# Mutating an antibody Fv against Arachis thioredoxin

The starting design was an antibody Fv modelled against thioredoxin from Arachis, with its heavy-chain CDR-H3 loop lying across target Trp, Tyr and Leu side chains. All structures and binding outcomes here are computational estimates, and none was measured.

Target sequence: MCGTAITEINETQFNDTVLKANRSVLVEFVANWCGPCRLISPTMESLTQEYEDRLTVTKVDHDANPRLIEEYKVYELPTLIHFKNGQEVPESRRESAITKVKLKDYVDALLESISIS

Starting Fv: VH: QVQLVQSGGEVKKPGASVKVSCKASGYTSTSSIISWVRQAPGQGLEWMGWIYMSSGSTKYAQKVQGRVSMTIDTHTSTANMELRSLRSDDTAVYYCAKMYFPSSGSDNSYYKFVWGQGTTVTVSS VL: DVVMTQSPLSLPVTLGQPASISCRSSQSLVHSNGRSYLSWFQQRPGQSPRRLIYKVSIRASGVPDRFSGSGSGTDFTLKISRVEAEDVGVYYCMQDSHTPYTFGGGTKVEIK

Backbone model:
Amino acid sequence: MCGTAITEINETQFNDTVLKANRSVLVEFVANWCGPCRLISPTMESLTQEYEDRLTVTKVDHDANPRLIEEYKVYELPTLIHFKNGQEVPESRRESAITKVKLKDYVDALLESISIS
Amino acid sequence: QVQLVQSGGEVKKPGASVKVSCKASGYTSTSSIISWVRQAPGQGLEWMGWIYMSSGSTKYAQKVQGRVSMTIDTHTSTANMELRSLRSDDTAVYYCAKMYFPSSGSDNSYYKFVWGQGTTVTVSS
Amino acid sequence: DVVMTQSPLSLPVTLGQPASISCRSSQSLVHSNGRSYLSWFQQRPGQSPRRLIYKVSIRASGVPDRFSGSGSGTDFTLKISRVEAEDVGVYYCMQDSHTPYTFGGGTKVEIK
Repeated sequence: MCGTAITEINETQFNDTVLKANRSVLVEFVANWCGPCRLISPTMESLTQEYEDRLTVTKVDHDANPRLIEEYKVYELPTLIHFKNGQEVPESRRESAITKVKLKDYVDALLESISIS
Repeated sequence: QVQLVQSGGEVKKPGASVKVSCKASGYTSTSSIISWVRQAPGQGLEWMGWIYMSSGSTKYAQKVQGRVSMTIDTHTSTANMELRSLRSDDTAVYYCAKMYFPSSGSDNSYYKFVWGQGTTVTVSS
Repeated sequence: DVVMTQSPLSLPVTLGQPASISCRSSQSLVHSNGRSYLSWFQQRPGQSPRRLIYKVSIRASGVPDRFSGSGSGTDFTLKISRVEAEDVGVYYCMQDSHTPYTFGGGTKVEIK
């Protein structure tokens, strides 16, 4: 689908959807009770639509996926992590209360890094 | 704020079992990790394991693997740790510790870490 | 298992003077995400531990700014810029970069 919704994935889907992906994946860790997560949600949806042809965006529910949370040390919400070639990209992690402006800047910088490489 | 209240101290004989409870009061987070840590007399802290409240998934330290069970009763917000086949070197203060997100206020974006008051378990013949 | 070695084991200090506690790990604490996960706990006599520092250098809520953490790789330090009477107790480092999470042996801080 020429989709606008960010797909939610779980622990059983993570390896195939994120780690084995053929392109960059931005993973957003969130929870229903997380106020800051809700504040950036419209911007995340908009950016997902805008860059669907270059970037896959997924979300992981914190409460349902404890092993991912421990493995990737998701101690703050929201947490954004860029995965490429089966690995977390160094220094790609953005955590906690991310403003809409900073989120846009982050994704723009991420997309520039993909284009160069 | 979350407070953790543990069950009272116990005296046990070698070979027996002990069950230590840890009840969360105040706000109970929708997600949290309960860790169990013990401290033998005059010794440092020793991690025993943890359990996720949301799934019941556990991980145990190798030293106690096979003798420990950690469970959650979500209706009462109570974590339980059972240690079986007790030995004299299991004499310790047993602590629960909770990692949780505060559900209200400006700080709900990161984990907090809080400890219970401790439960003394004495294993003597 | 990652062995955490603290030094000194005992640290007598004078009120108002700085104190420094070292923690060394048997393996790098750099997680695959490029960050290190090390906490410092304070246990006052007769009390349960409380967290002072997490993620190497971040002070927990309510912890005075005289406490600071630093370090990388395998070497980490807790500093108290000016020791106060209430700082008496045993200090533990804990790594949570690797499972199982493991603690240092403790450093007893006393006023001399």

Numbering is sequential along each chain. Antibody residues carry a chain label, and other residues are the target's.

In CDR-H3, heavy-chain Met99, Phe101 and Tyr111 converged on Tyr75. CDR-H1 and CDR-H2 met His62, Asp63 and Pro66. Light-chain Tyr37 lay against Lys73 and Tyr75, while light-chain Arg35 and Lys55 formed salt bridges with Glu95, the lysine also reaching Glu76. Each variant was built on the baseline, the best design up to that point.

## 1. Heavy-chain T30G/Y111R

This pair left predicted affinity about level, and the baseline was kept. Heavy-chain Arg111 preserved the tyrosine's packing and backbone hydrogen bond with Tyr75 and added a salt bridge to Glu70. However, light-chain Thr99 lost its hydrogen bond to Glu70 and light-chain Asn33 its packing on Arg93, perhaps cancelling the gain. Heavy-chain position 30 stayed peripheral.

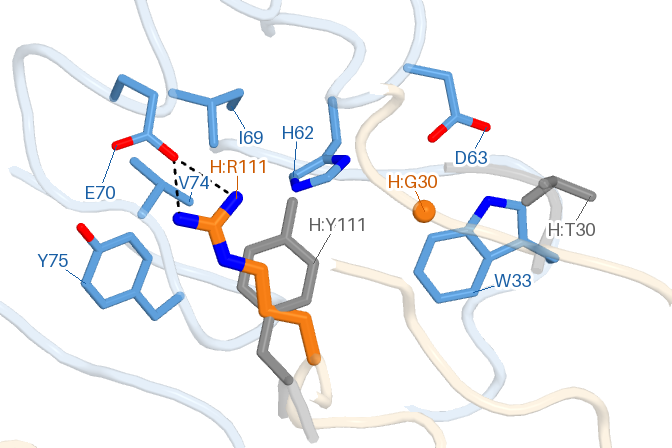
Heavy-chain T30G/Y111R near target Trp33, Asp63, Glu70 and Tyr75, with old side chains gray, new ones orange and target residues blue. Only one of the repeated predictions is pictured each time, with dashes for its possible hydrogen bonds; a bond that most other predictions lack is treated as absent in the text.

## 2. Light-chain S97G

The variant ranked worse and was dropped. Light-chain Ser97, in CDR-L3, had only grazed Lys73, and the glycine version could not be placed reliably. So faint a contact does not explain the decline, although glycine may have loosened the loop.

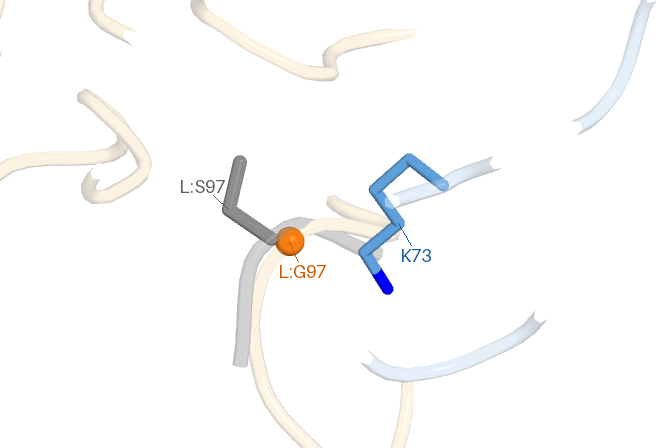
Light-chain S97G beside target Lys73.

## 3. Heavy-chain T30G/Y52F/S57Y/S104A

Predicted affinity rose, and all four mutations entered the baseline. In CDR-H2, heavy-chain Phe52 gave up the tyrosine's hydrogen bond to the Pro66 backbone but packed against both Pro66 and Ile69. Heavy-chain Tyr57 covered Pro66 and Arg67, where serine had scarcely reached Arg67. Heavy-chain Gly30 and Ala104 made only glancing contacts. Aromatic cover of this helical patch is a plausible explanation, though no mutation was isolated.

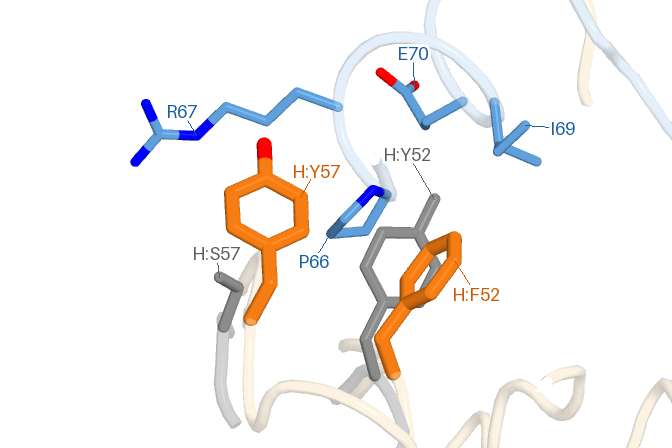
Heavy-chain Y52F/S57Y with target Pro66, Arg67, Ile69 and Glu70.

## 4. Heavy-chain S29K/S31D/Y111R and light-chain Y37G

By the model, this variant was far less likely to bind, and it was discarded without a dependable pose. Glycine removed the light-chain ring that had rested on Lys73 and Tyr75. Heavy-chain Asp31 replaced a serine that had contacted Trp33 and His62, potentially bringing negative charge near Asp63. Either could have mattered. Heavy-chain Ser29 had lacked stable contacts, and heavy-chain Y111R had been tolerated in variant 1.

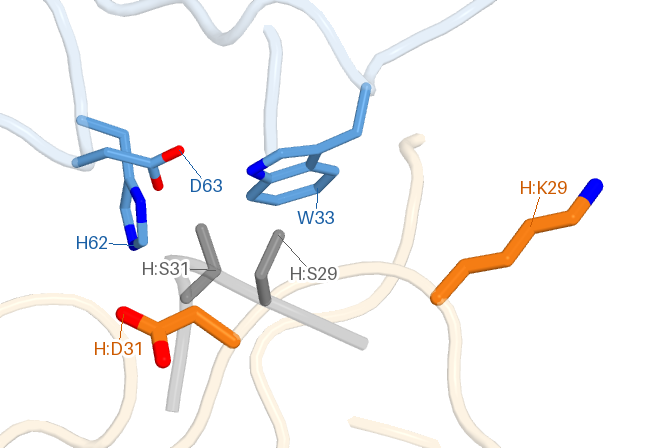
Heavy-chain S29K/S31D with target Trp33, His62 and Asp63.

## 5. Heavy-chain F52W/F101Q

The ranking hardly moved, so the baseline stood. Heavy-chain Trp52 retained Pro66 and Ile69 and extended to His62. Heavy-chain Gln101 merely brushed Tyr75, whereas phenylalanine had packed against Trp33, Tyr75, Glu76 and Leu77. The larger CDR-H2 ring may have compensated, or the CDR-H3 ring may have mattered less than its contacts suggested.

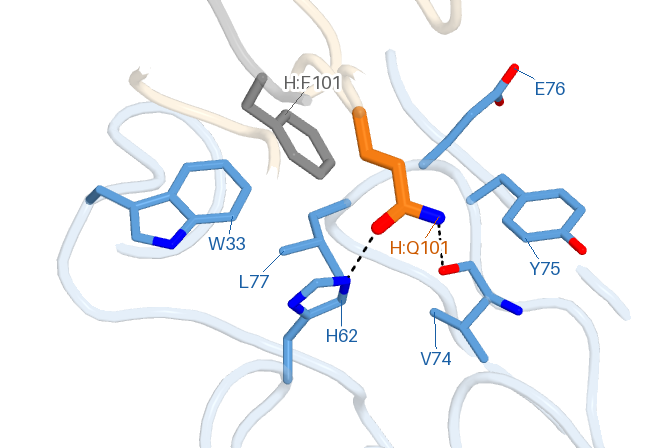
Heavy-chain F101Q among target Trp33, Tyr75, Glu76 and Leu77.

## 6. Heavy-chain S31K/S54G

These mutations were predicted to be roughly neutral and were not retained. Heavy-chain Lys31 exchanged the serine's Trp33 packing and His62 hydrogen bond for packing on Asp63, without forming a salt bridge. Heavy-chain Gly54 lost the hydrogen bond to the Asp63 backbone. These polar contacts therefore seemed replaceable.

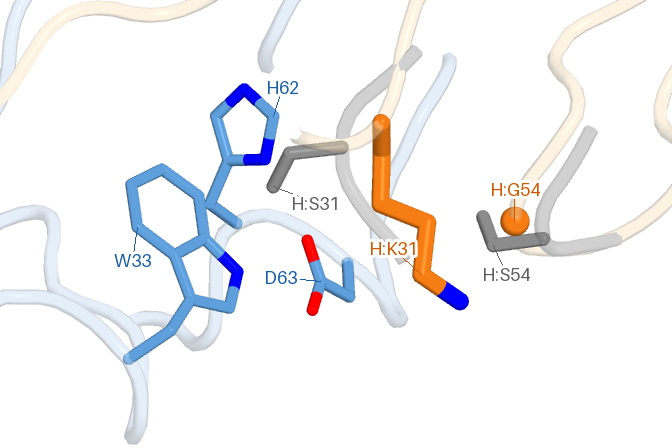
Heavy-chain S31K/S54G near target Trp33, His62 and Asp63.

## 7. Heavy-chain Y57I and light-chain K55Y

Predicted affinity fell, leaving the baseline in place. Heavy-chain Ile57 just skimmed Pro66, where the broader tyrosine had covered Pro66 and Arg67. Light-chain Tyr55 hydrogen-bonded to Glu76, but an uncharged side chain could not reproduce the lysine's salt bridges to Glu76 and Glu95. Either loss could account for the result.

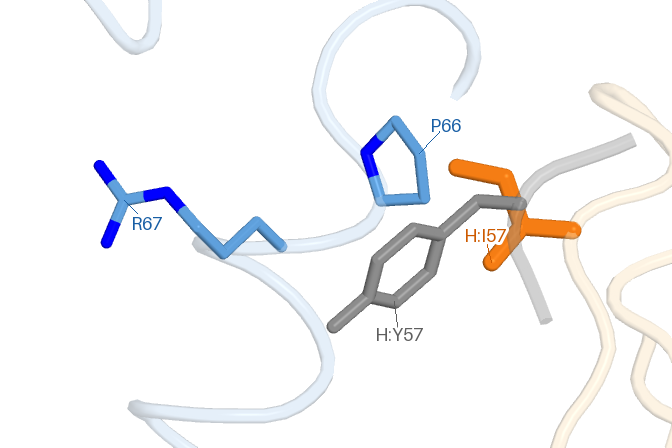
Heavy-chain Y57I beside target Pro66 and Arg67.

## 8. Heavy-chain G30N/S109D and light-chain N33L/Y37F

This combination ranked far worse and was set aside, with no trustworthy pose to inspect. Heavy-chain Ser109 had sat near Glu76, Leu77 and Ser96, so aspartate there might have been repelled by Glu76. In CDR-L1, leucine replaced a polar residue against Arg93, and phenylalanine removed the hydroxyl from the ring beside Lys73 and Tyr75. Heavy-chain Gly30 had been marginal to the interface. The cause remained unresolved.

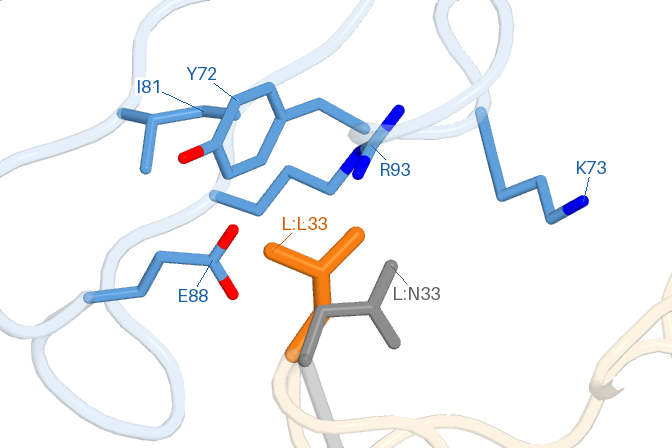
Light-chain N33L near target Tyr72, Lys73, Glu88 and Arg93.

## 9. Heavy-chain S55E/Y57E and light-chain R35Q/D96G

Together these were predicted to destabilize the complex, and none was kept. Both heavy-chain glutamates formed salt bridges with Arg67, but heavy-chain Glu55 approached the like-charged Glu11, and heavy-chain Glu57 lacked the tyrosine's packing on Pro66. Light-chain Gln35 relieved a like-charge approach to Arg93 while giving up the Glu95 salt bridge. Light-chain Gly96 kept the backbone hydrogen bond to Lys73. The new charge pairs apparently did not repay the losses.

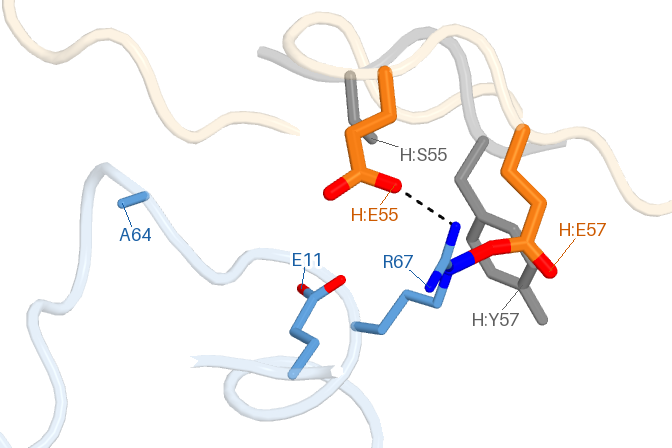
Heavy-chain S55E/Y57E near target Glu11, Ala64 and Arg67, with the old binder laid onto the new pose.

## 10. Heavy-chain S31Y/F52N

The model judged this variant less likely to bind, and the baseline remained. Heavy-chain Tyr31 packed on Trp33 and His62 and made a backbone hydrogen bond to Asp63, but lacked the serine's bond to His62. The small, polar heavy-chain Asn52 lost Ile69 and made little contact with Pro66. Uncovering that nonpolar patch seemed the likelier cost.

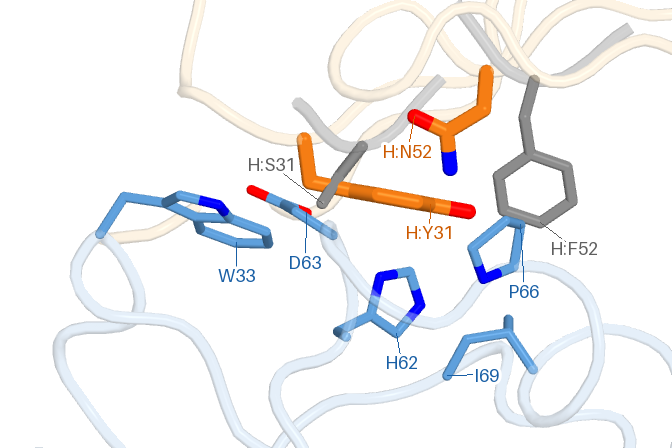
Heavy-chain S31Y/F52N with target Trp33, His62, Asp63, Pro66 and Ile69.

## 11. Heavy-chain S31E

Predicted affinity was essentially unchanged, and the serine stayed. Heavy-chain Glu31 shifted its contacts from Trp33 and His62 to packing and a backbone hydrogen bond with Asp63, while heavy-chain Ser29 took up contact with Trp33. This tolerance argued against blaming negative charge at this position alone for variant 4.

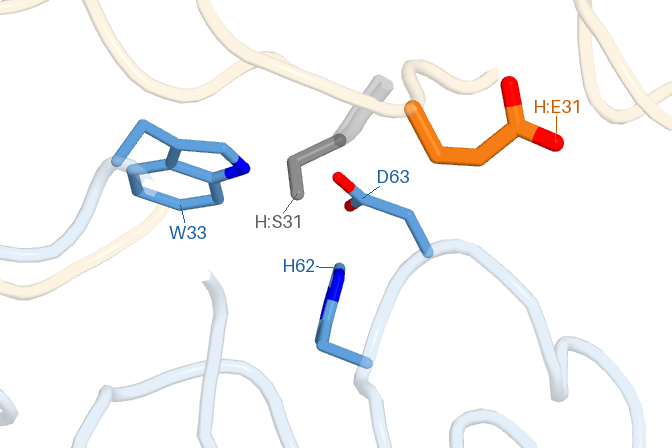
Heavy-chain S31E with target Trp33, His62 and Asp63.

## 12. Light-chain N33S

This single mutation was predicted to stabilize the complex and joined the baseline. Light-chain Ser33 kept the asparagine's packing on Arg93 and added hydrogen bonds from its backbone to Glu88 and to the Glu91 backbone. Light-chain Ser32 also gained a hydrogen bond to Glu88, and light-chain His31 packed on Tyr72. The smaller side chain probably let CDR-L1 settle closer to the target loop.

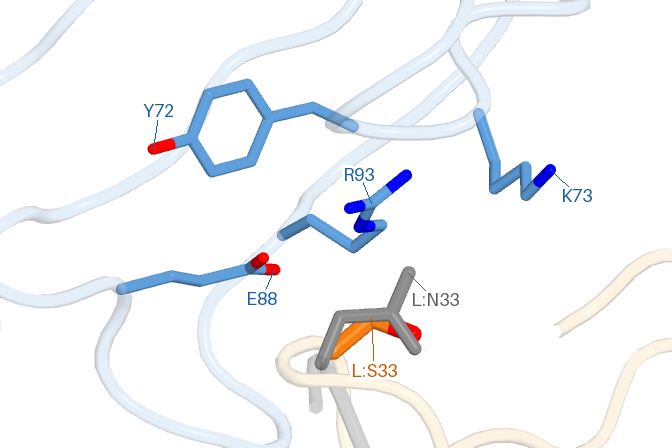
Light-chain N33S with target Tyr72, Lys73, Glu88 and Arg93.

## 13. Heavy-chain I33R/P102I

The variant ranked better, and both mutations were carried forward. In CDR-H1, heavy-chain Ile33 had made no lasting contact, whereas the longer, positive arginine formed a salt bridge with Glu70. Heavy-chain Ser31 gained a hydrogen bond to Asp63, light-chain Tyr101 packed on Glu70, and light-chain Arg35 no longer crowded Arg93. Heavy-chain position 102 had no persistent contact before or after. The salt bridge is the most visible explanation, but removing proline could also have reshaped CDR-H3.

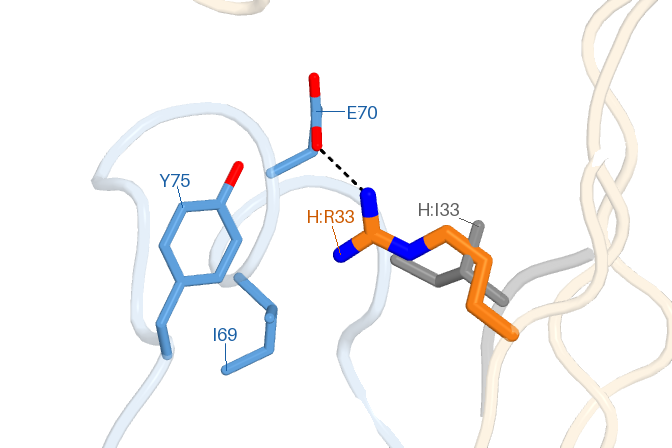
Heavy-chain I33R with target Ile69, Glu70 and Tyr75.

## 14. Heavy-chain S103A/Y111L and light-chain S32P/R35Y

This set ranked about even with the baseline and was not adopted. Heavy-chain Leu111 and Phe101 no longer packed on Tyr75, and heavy-chain Ala103 lost the serine's faint contacts around Trp33. Light-chain Pro32 gave up the Glu88 hydrogen bond, and light-chain Tyr35 traded the Glu95 salt bridge for packing on Arg93. New hydrogen bonds from heavy-chain Asp107 and Ser109, to the target's Thr99 backbone and Ser96 respectively, may have compensated.

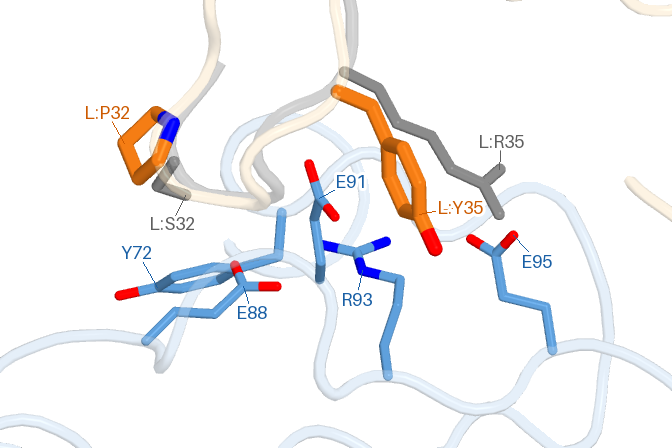
Light-chain S32P/R35Y with target Tyr72, Glu88, Glu91, Arg93 and Glu95.

## The final design and what the target favors

Variant 13 was the best overall, carrying heavy-chain T30G/I33R/Y52F/S57Y/P102I/S104A and light-chain N33S. It ranked far better than the starting design, although its predicted interface was only moderately confident.

Final Fv: VH: QVQLVQSGGEVKKPGASVKVSCKASGYTSGSSRISWVRQAPGQGLEWMGWIFMSSGYTKYAQKVQGRVSMTIDTHTSTANMELRSLRSDDTAVYYCAKMYFISAGSDNSYYKFVWGQGTTVTVSS VL: DVVMTQSPLSLPVTLGQPASISCRSSQSLVHSSGRSYLSWFQQRPGQSPRRLIYKVSIRASGVPDRFSGSGSGTDFTLKISRVEAEDVGVYYCMQDSHTPYTFGGGTKVEIK

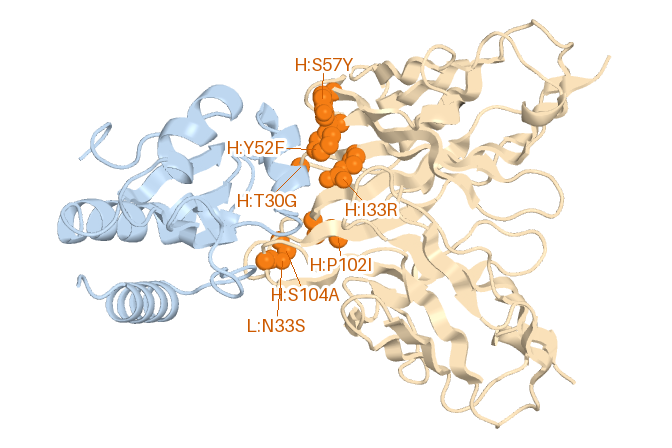
The final complex, with the target pale blue, the binder pale orange and side chains that differ from the start shown as orange spheres.

The predictions favored aromatic side chains at heavy-chain positions 52 and 57, covering Pro66, Arg67 and Ile69, and a small residue at light-chain position 33, where serine allowed backbone bonding to Glu88 and Glu91. They also supported positive charge at heavy-chain position 33, facing Glu70, and light-chain position 55, facing Glu76 and Glu95, though neither was tested alone. Heavy-chain Met99, Phe101 and Tyr111 and light-chain Tyr37 surrounded Tyr75. Of these, heavy-chain positions 101 and 111 accepted replacements in some combinations, and heavy-chain position 31 accepted either charge.

The modelled results argued against glycine at light-chain position 97. With less certainty, because the mutations came in groups, they also discouraged non-aromatic replacements over Pro66, acidic residues near Glu11 or Glu76, and changes to light-chain Tyr37.